# Design review: a minibinder against isochorismatase

## The starting design and how it sits

The target is an isochorismatase, and the binder is a three-helix miniprotein of 63 residues.

Target sequence: MTVTTLDPKSALVVIDLQNGIASMATQPHAASDVVERSARLAEAFRARDLPVVLVRVSFSGPDAVPGRTEAARNAGPAAPRPEGWDDVVDVLAPLGDVFVTKHNWGAFHGTDLDVQLRRRGITQIVLTGIATSIGVESTARAAYEHGYHVTVVTDAAGDRSAEAHEHSVTHIFPRLGETGTTDEVLALLGSAA

Starting design: MTEEEKKFREEWRRVMLERVRRMKKAGMSKSDARWYLFVAAVRNSIDPELDKLLMELIEEVWS

A model of the two together, with the target as the first chain:
């Protein structure tokens, strides 16, 4: 049993469940399942008057310029991004209380996320989204360093590599906080009344 | 699809196939190639049809 508690002042933080990313193939959990499970959690958090934070990544202006990376050199010829690629998926958008646009991996980096959480008295974040080892993990690491209790909902997260996801879940997240399933978190919400 | 779009997709496919083949020859696993190229796709260009094509190329090279 990994997740033990939800704080009275916890927030759901949903990473990058946006049209351009949620349309991609993910492992081990399909993007459609990650979206569905995040929506169930969002509805439950809202029912308890707990905040739902919807995070999206967008690349505009100076923050869109990639660094000198090996991946960028191998990305292939650039194509225009489809219109609406960075919009949060329709099923989730109406469930959000706080909307954060990030331009990097971590949701805290260069954003007002910490301010939004602090003004609401939040002591714990509950993370879902895509990709487990990238935006989700980067956010979990930053949240830990900011002093939040961190819970990652591992069946509501997905990656492009099942192996990368498994590494985060078994080697990283237990050192930053706790892990649990969607149903385990929902059960804790139900008992916390 | 315009003639320019067809030519772009053909050139894109050619470039990416060569890169995916080099990744396999360098000893990268299929899983690592999927992960490695995802980061680049998100930052440079996200097009569902190109992402689908990329996944097909990876499956082809590791088949």
């Amino acid at each position: 049993m990994t997740v033990t508690t939800l704080d009275p002042k916890s927030a759901l933080v949903v990473i990058d469940l946006q049209n351009g990313i949620a349309s991609m193939a993910t492992q081990p959990h399909a993007a459609s399942d990650v979206v569905e499970r995040s929506a169930r959690l969002a509805e439950a958090f809202r029912a308890r008057d707990l905040p739902v934070v919807l995070v999206r990544v967008s690349f505009s202006g100076p923050d869109a310029v990639p660094g000198r990376t090996e991946a960028a050199r191998n990305a292939g010829p650039a194509a225009p991004r489809p219109e609406g690629w960075d919009d949060v998926v329709d099923v989730l958008a109406p469930l959000g209380d706080v909307f954060v646009t990030k331009h990097n991996w971590g949701a805290f980096h260069g954003t007002d996320l910490d301010v939004q959480l602090r003004r609401r008295g939040i002591t714990q974040i509950v993370l879902t989204g895509i990709a487990t080892s990238i935006g989700v993990e980067s956010t979990a690491r930053a949240a830990y360093e900011h002093g939040y209790h961190v819970t990652v909902v591992t069946d509501a997260a997905g990656d492009r590599s099942a192996e990368a996801h498994e590494h985060s879940v078994t080697h990283i997240f237990p050192r930053l906080g706790e892990t649990g399933t969607t149903d385990e978190v929902l059960a804790l919400l139900g008992s916390a009344a | 699809m315009t003639e320019e779009e067809k030519k772009f997709r053909e050139e894109w496919r050619r470039v990416m196939l060569e890169r995916v083949r080099r990744m396999k020859k360098a000893g990268m696993s299929k899983s690592d190639a999927r992960w490695y190229l995802f980061v680049a796709a998100v930052r440079n260009s996200i097009d569902p049809e190109l992402d689908k094509l990329l996944m097909e190329l990876i499956e082809e090279v590791w088949s």

Every structure here is a computational prediction, and every outcome comes from scoring its interface, not from measurement.

The binder's first helix lies along target residues Arg73 to Ala79, with its own Phe8, Trp12 and Val15 gathered around target Pro77. From the second helix, Trp35 and Phe38 meet target Ile134 and its surroundings, while Val42 and Arg43 rest against target Phe59. The following loop passes target Pro82 and Trp85. In the third helix, Asp51 forms a salt bridge with target Arg160, and Met55 leans on the same arginine.

Each round alters the incumbent, the best design so far, and is judged against it.

## Around target Phe59, Arg160 and Pro77

Round 1 makes R43Q in the second helix, and the score is about level, so the starting design stays. Binder Arg43 lies against target Phe59 and Pro66 and has a backbone hydrogen bond to target Arg81. The variant cannot be placed reliably, so whether glutamine takes over these contacts is unknown.

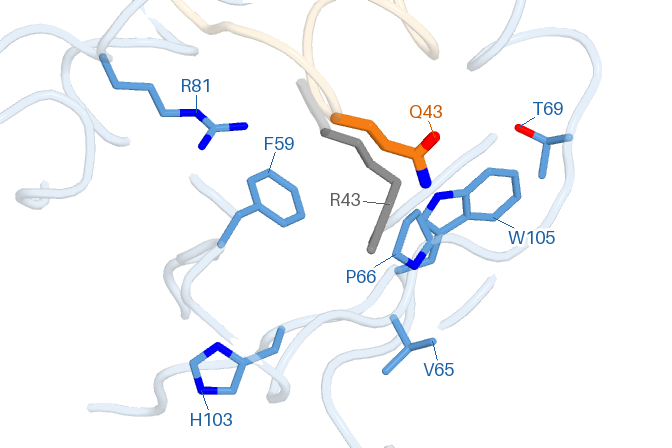
R43Q near target Phe59, Pro66 and Arg81, with the old side chain in gray, the new one in orange and target residues in blue. The close-ups each come from a single predicted structure, whose polar contacts are dashed; a bond that most other predictions lack is treated as absent in the text.

Round 2 tries D51R in the third helix, which is inferior by the score and is dropped. Binder Asp51 touches target Met24 and pairs with target Arg160. Reversing its charge plausibly turns attraction into repulsion, although the variant's placement is too uncertain to confirm this.

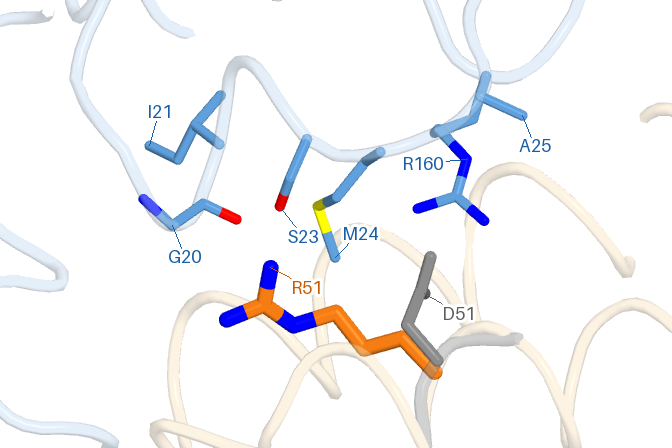
D51R, laid onto the earlier design's pose, near target Met24 and Arg160.

In round 3, E11Y in the first helix is superior by the score and becomes the incumbent. Binder Glu11 has no lasting contact, whereas Tyr11 lies against target Pro77. Aromatic rings pack well on proline, which may explain the gain. The interface also shifts elsewhere: binder Val42 trades target Phe59 and a backbone hydrogen bond to Arg81 for contact with Met24. Binder Ser45 settles against target Arg81 and Trp85, and binder Arg19 loses its hydrogen bond to the backbone of target Arg73.

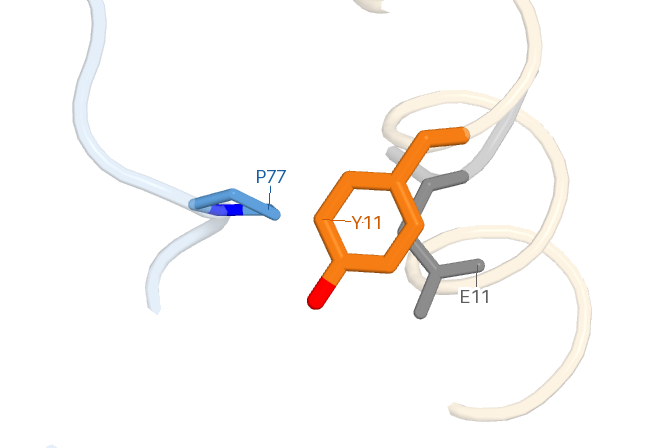
E11Y beside target Pro77.

Round 4 combines F38W in the second helix with D47F in the loop, and the pair is far inferior by the score. In the incumbent, Phe38 sits among target Met24, Ala131, Ile134 and Arg160, and binder Asp47 touches target Pro82. Tryptophan may be too large for that mostly nonpolar pocket, but the variant has no dependable model and neither substitution is tested alone.

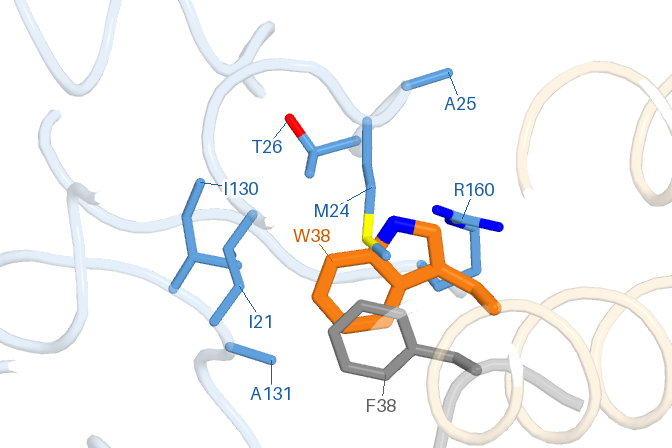
F38W, laid onto the earlier design's pose, among target Met24, Ala131 and Arg160.

## The binder's loop and third helix

Round 5 puts S45Q in the loop and leaves the score essentially unchanged, so serine stays. Binder Ser45 hydrogen-bonds to target Arg81 and rests against it and Trp85. Glutamine keeps the packing but hydrogen-bonds to the backbone of target Phe59, which it also touches. Any benefit may be offset as binder Phe8, Trp12 and Tyr36 lose contact with target Pro77, Gly76 and Glu70, respectively.

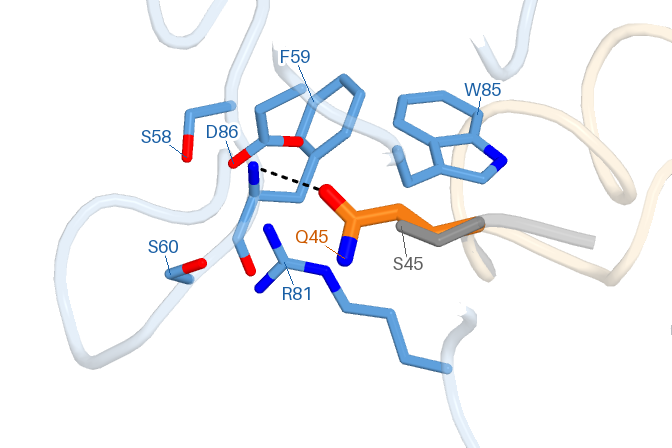
S45Q near target Phe59, Arg81 and Trp85.

With M55Y in the third helix, round 6 is far inferior by the score. Binder Met55 lies against target Arg160, and a rigid ring may not fit where the flexible methionine does. That is an inference, since the prediction does not settle on a position for the variant.

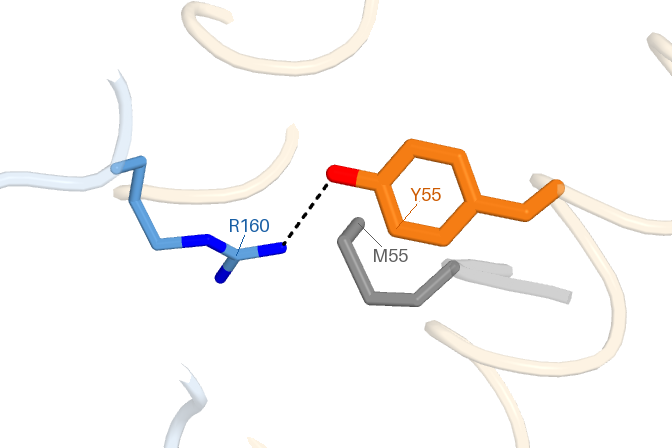
M55Y beside target Arg160.

## Along target Asn74 and the Ile134 pocket

Round 7 pairs R19T in the first helix with N44W in the second, and the result is inferior by the score. Binder Arg19 hydrogen-bonds to the backbone of target Asn74 and Ala75; the shorter threonine still touches Asn74 but makes neither bond. Binder Trp44 presses on target Ala75, which asparagine only grazes, while binder Trp12 and Met16 lose target Gly76. The missing hydrogen bonds are a plausible cost, but the substitutions cannot be judged separately.

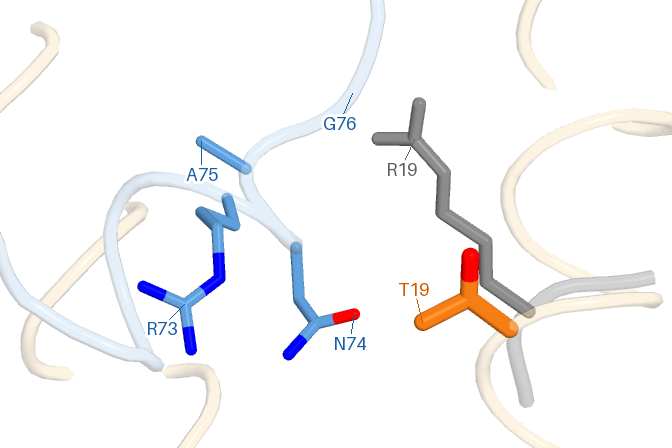
R19T alongside target Arg73, Asn74, Ala75 and Gly76.

Round 8 tests R34L in the second helix, and the score rates it inferior. Both side chains lie against target Arg160. Elsewhere, binder Trp35 loses target Ser161, binder Trp12 exchanges target Gly76 for a hydrogen bond to the Pro77 backbone, and binder Val42 regains target Phe59. These mixed changes do not clearly explain the result.

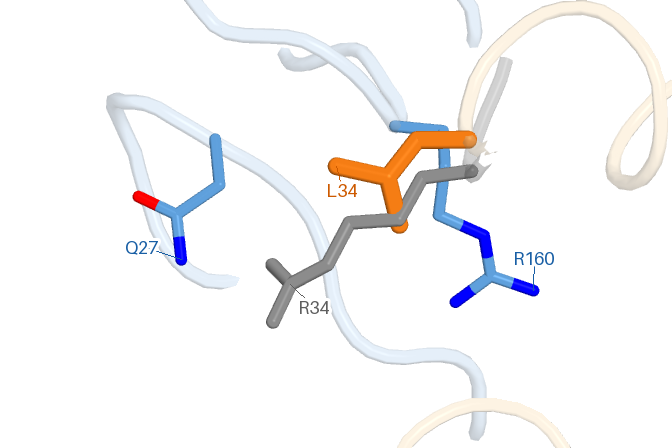
R34L near target Gln27 and Arg160.

Round 9 joins W35L in the second helix to P48A in the third; the design is far superior by the score, and both are carried forward. Binder Leu35 keeps tryptophan's contacts with target Ile134 and Ala164 while giving up Ser161 and a hydrogen bond to Ser133. Binder Ala48 only brushes target Ser23, where proline rests more fully. Meanwhile binder Val42 gains target Phe59 and Trp85. Smaller side chains may let the second helix seat better, though neither substitution can take the credit alone.

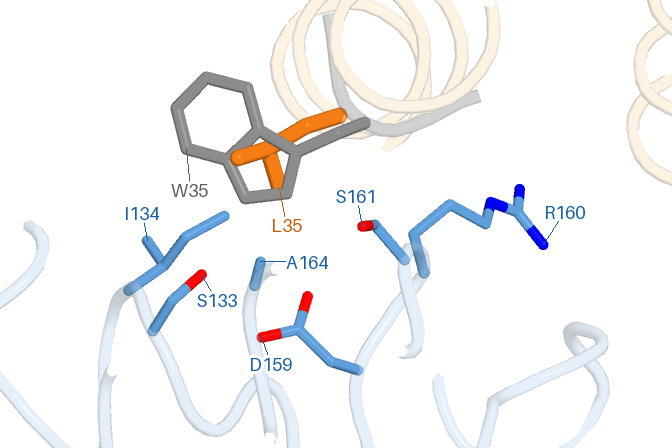
W35L among target Ser133, Ile134, Ser161 and Ala164.

F38M, in round 10, proves far inferior by the score. Methionine is hydrophobic, but it lacks the flat ring that binder Phe38 sets among target Met24, Ala131, Ile134 and Arg160. No trustworthy arrangement emerges for the variant. Together with round 4, this suggests that the pocket selects for shape as well as nonpolar character.

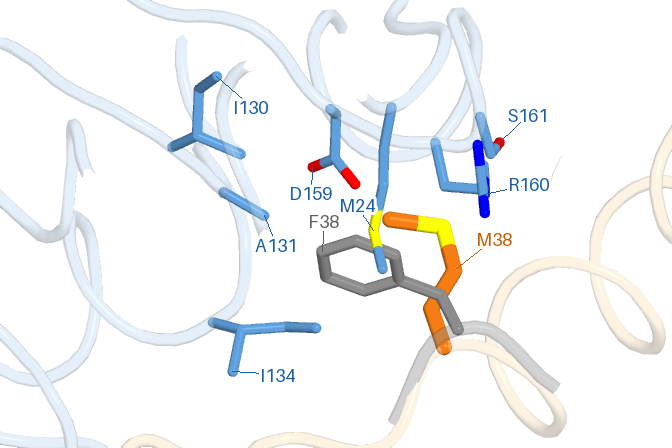
F38M, laid onto the earlier design's pose, among target Met24, Ala131, Ile134 and Arg160.

Round 11 makes Y36D in the second helix, which is superior by the score and gives a new incumbent. By this stage binder Tyr36 lacks the hydrogen bonds it makes to target Glu70, Ala71 and Asn74 in the starting design, and simply touches Ala71. Aspartate keeps that contact. Binder Leu37 now reaches target Asn74, and binder Trp12 hydrogen-bonds to the backbone of target Pro77. Removing the bulky ring may let this stretch of the target draw closer.

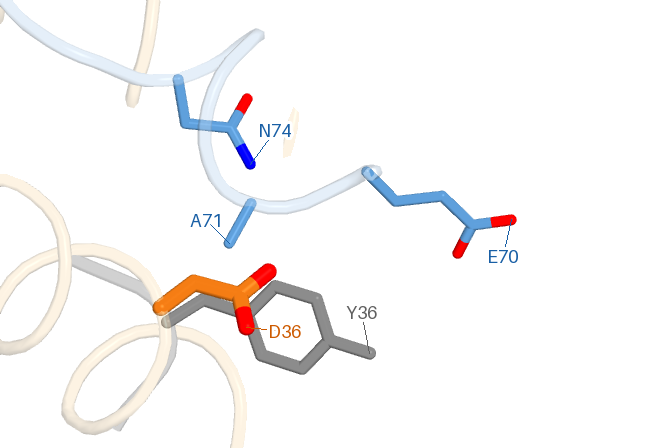
Y36D beside target Glu70, Ala71 and Asn74.

## The target loop from Gly76 to Asp86

In round 12, S45G roughly ties with the incumbent and is not kept. Glycine gives up serine's hydrogen bond to target Arg81 and only skims target Pro80, Arg81, Pro82 and Trp85. Binder Arg43 gains a backbone hydrogen bond to target Arg81, which may compensate.

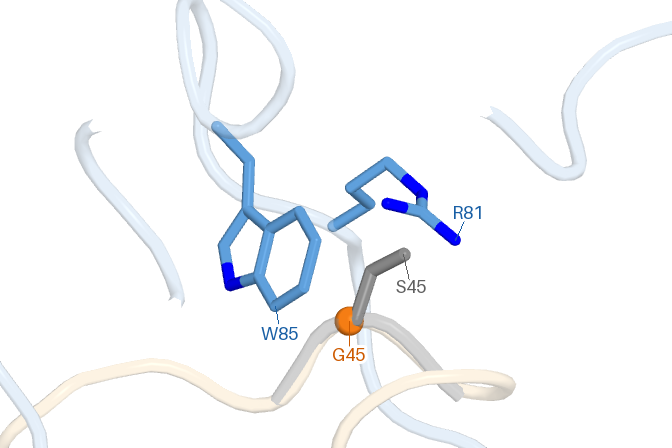
S45G near target Arg81 and Trp85.

Round 13 introduces M16I in the first helix, and by the score it is far inferior. Binder Met16 reaches target Gly76, whereas isoleucine makes no consistent contact, and the hydrogen bond from binder Trp12 to target Pro77 disappears too. Glycine offers only backbone to pack against, and a long, unbranched side chain probably reaches it more easily than a shorter, branched one.

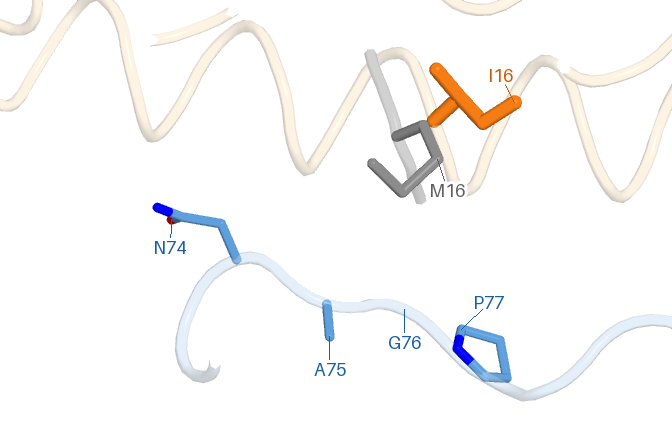
M16I alongside target Ala75, Gly76 and Pro77.

Round 14 repeats S45Q on the present incumbent, and the score hardly moves, so serine remains. This time glutamine hydrogen-bonds to target Arg81 and Asp86 while staying against Arg81 and Trp85. An added hydrogen bond need not help, perhaps because both partners give up bonds to water to form it.

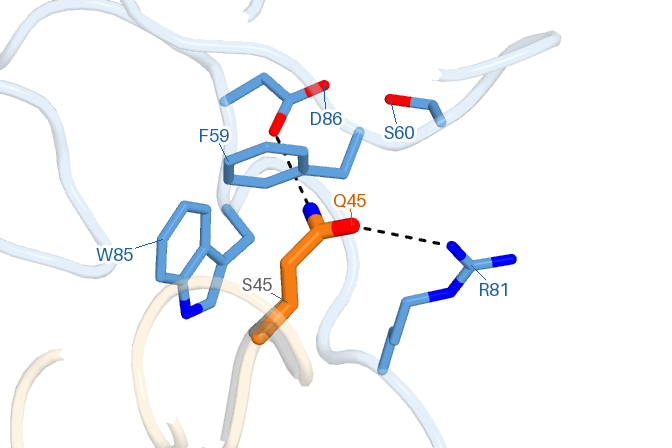
S45Q near target Arg81, Trp85 and Asp86.

## The target's Phe59 pocket and Arg160 rim

Round 15 brings V15M in the first helix together with V42Y in the second, a combination far inferior by the score. Binder Met15 touches target Pro77 just as valine does. Binder Val42 occupies a hydrophobic site formed by target Ile21, Met24, Phe59 and Trp85. Tyrosine extends to target Val57 and hydrogen-bonds to target Asp16 and Lys102, but leaves Met24 and Trp85. Burying a large side chain with a polar tip may cost more than those bonds return, though a contribution from V15M cannot be excluded.

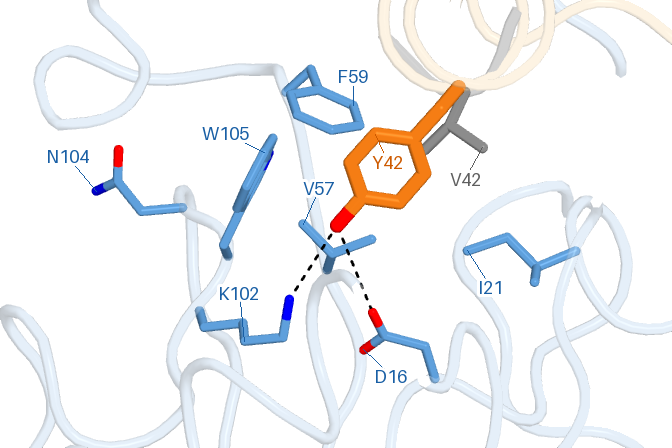
V42Y among target Asp16, Ile21, Val57, Phe59 and Lys102.

D47I in the loop and D51M in the third helix make round 16 far inferior by the score. Binder Asp47 rests on target Pro82, and binder Asp51 forms the salt bridge with target Arg160 that methionine cannot make. Losing that pairing would fit round 2, but the two substitutions are confounded and the variant's position on the target is unresolved.

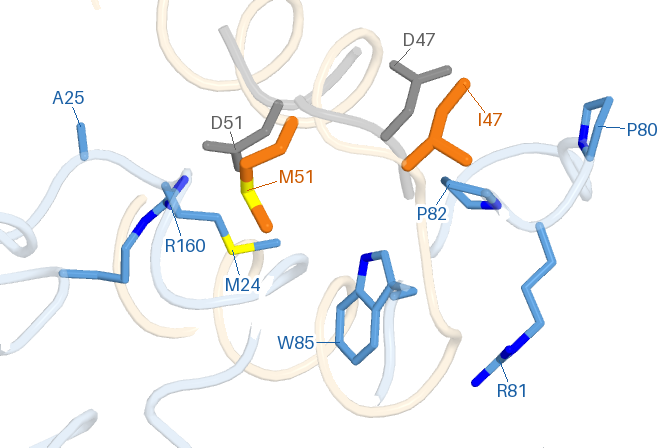
D51M and D47I, laid onto the earlier design's pose, near target Met24, Pro82 and Arg160.

Round 17 tries R34Q, which scores on a par with the incumbent and is not adopted. Glutamine keeps arginine's contact with target Arg160 and adds target Ser161. Since leucine is inferior here in round 8, the position may prefer a polar side chain without needing a positive charge.

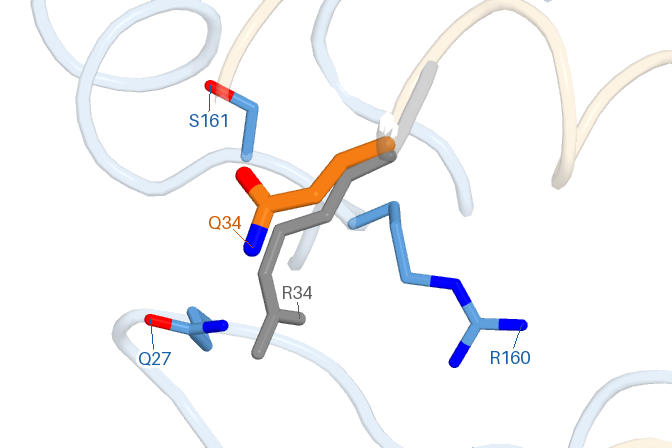
R34Q near target Gln27, Arg160 and Ser161.

## The interface as a whole

The best design is the incumbent from round 11. It carries E11Y, W35L, Y36D and P48A, is far superior to the start by the score, and has a confidently predicted interface.

Final design: MTEEEKKFREYWRRVMLERVRRMKKAGMSKSDARLDLFVAAVRNSIDAELDKLLMELIEEVWS

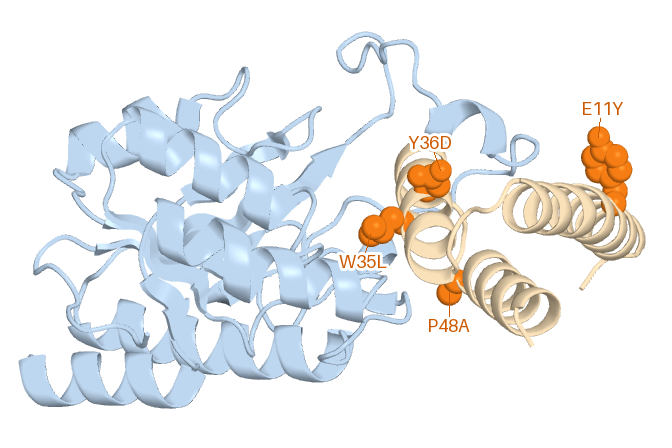
The final complex, with the target in pale blue, the binder in pale orange and the side chains that differ from the start as orange spheres.

Along target Ala71 to Pro77, the predictions favor close packing and hydrogen bonds to the backbone. Binder Tyr11, Trp12 and Val15 surround the target's proline, the unbranched Met16 reaches its glycine, and the long Arg19 bonds to its main chain. Aspartate is preferred to tyrosine at binder position 36.

At the hydrophobic center, they favor a phenyl ring at binder position 38, a compact valine at 42, and leucine at 35 together with alanine at 48. Target Arg160 is best served by an acidic side chain at binder position 51, a flexible methionine at 55 and a polar residue at 34. Binder position 45 accepts serine, glutamine or glycine about equally.

The predictions argue against isoleucine at binder position 16, leucine at 34, methionine at 38, arginine at 51 and tyrosine at 55. Larger rings at 38 or 42, hydrophobic replacements for Asp47 and Asp51, and threonine at 19 with tryptophan at 44 also look unpromising, although that evidence comes only from paired substitutions. Overall, the modelled interface appears to reward side chains that fit their sites more than added bulk or extra hydrogen bonds.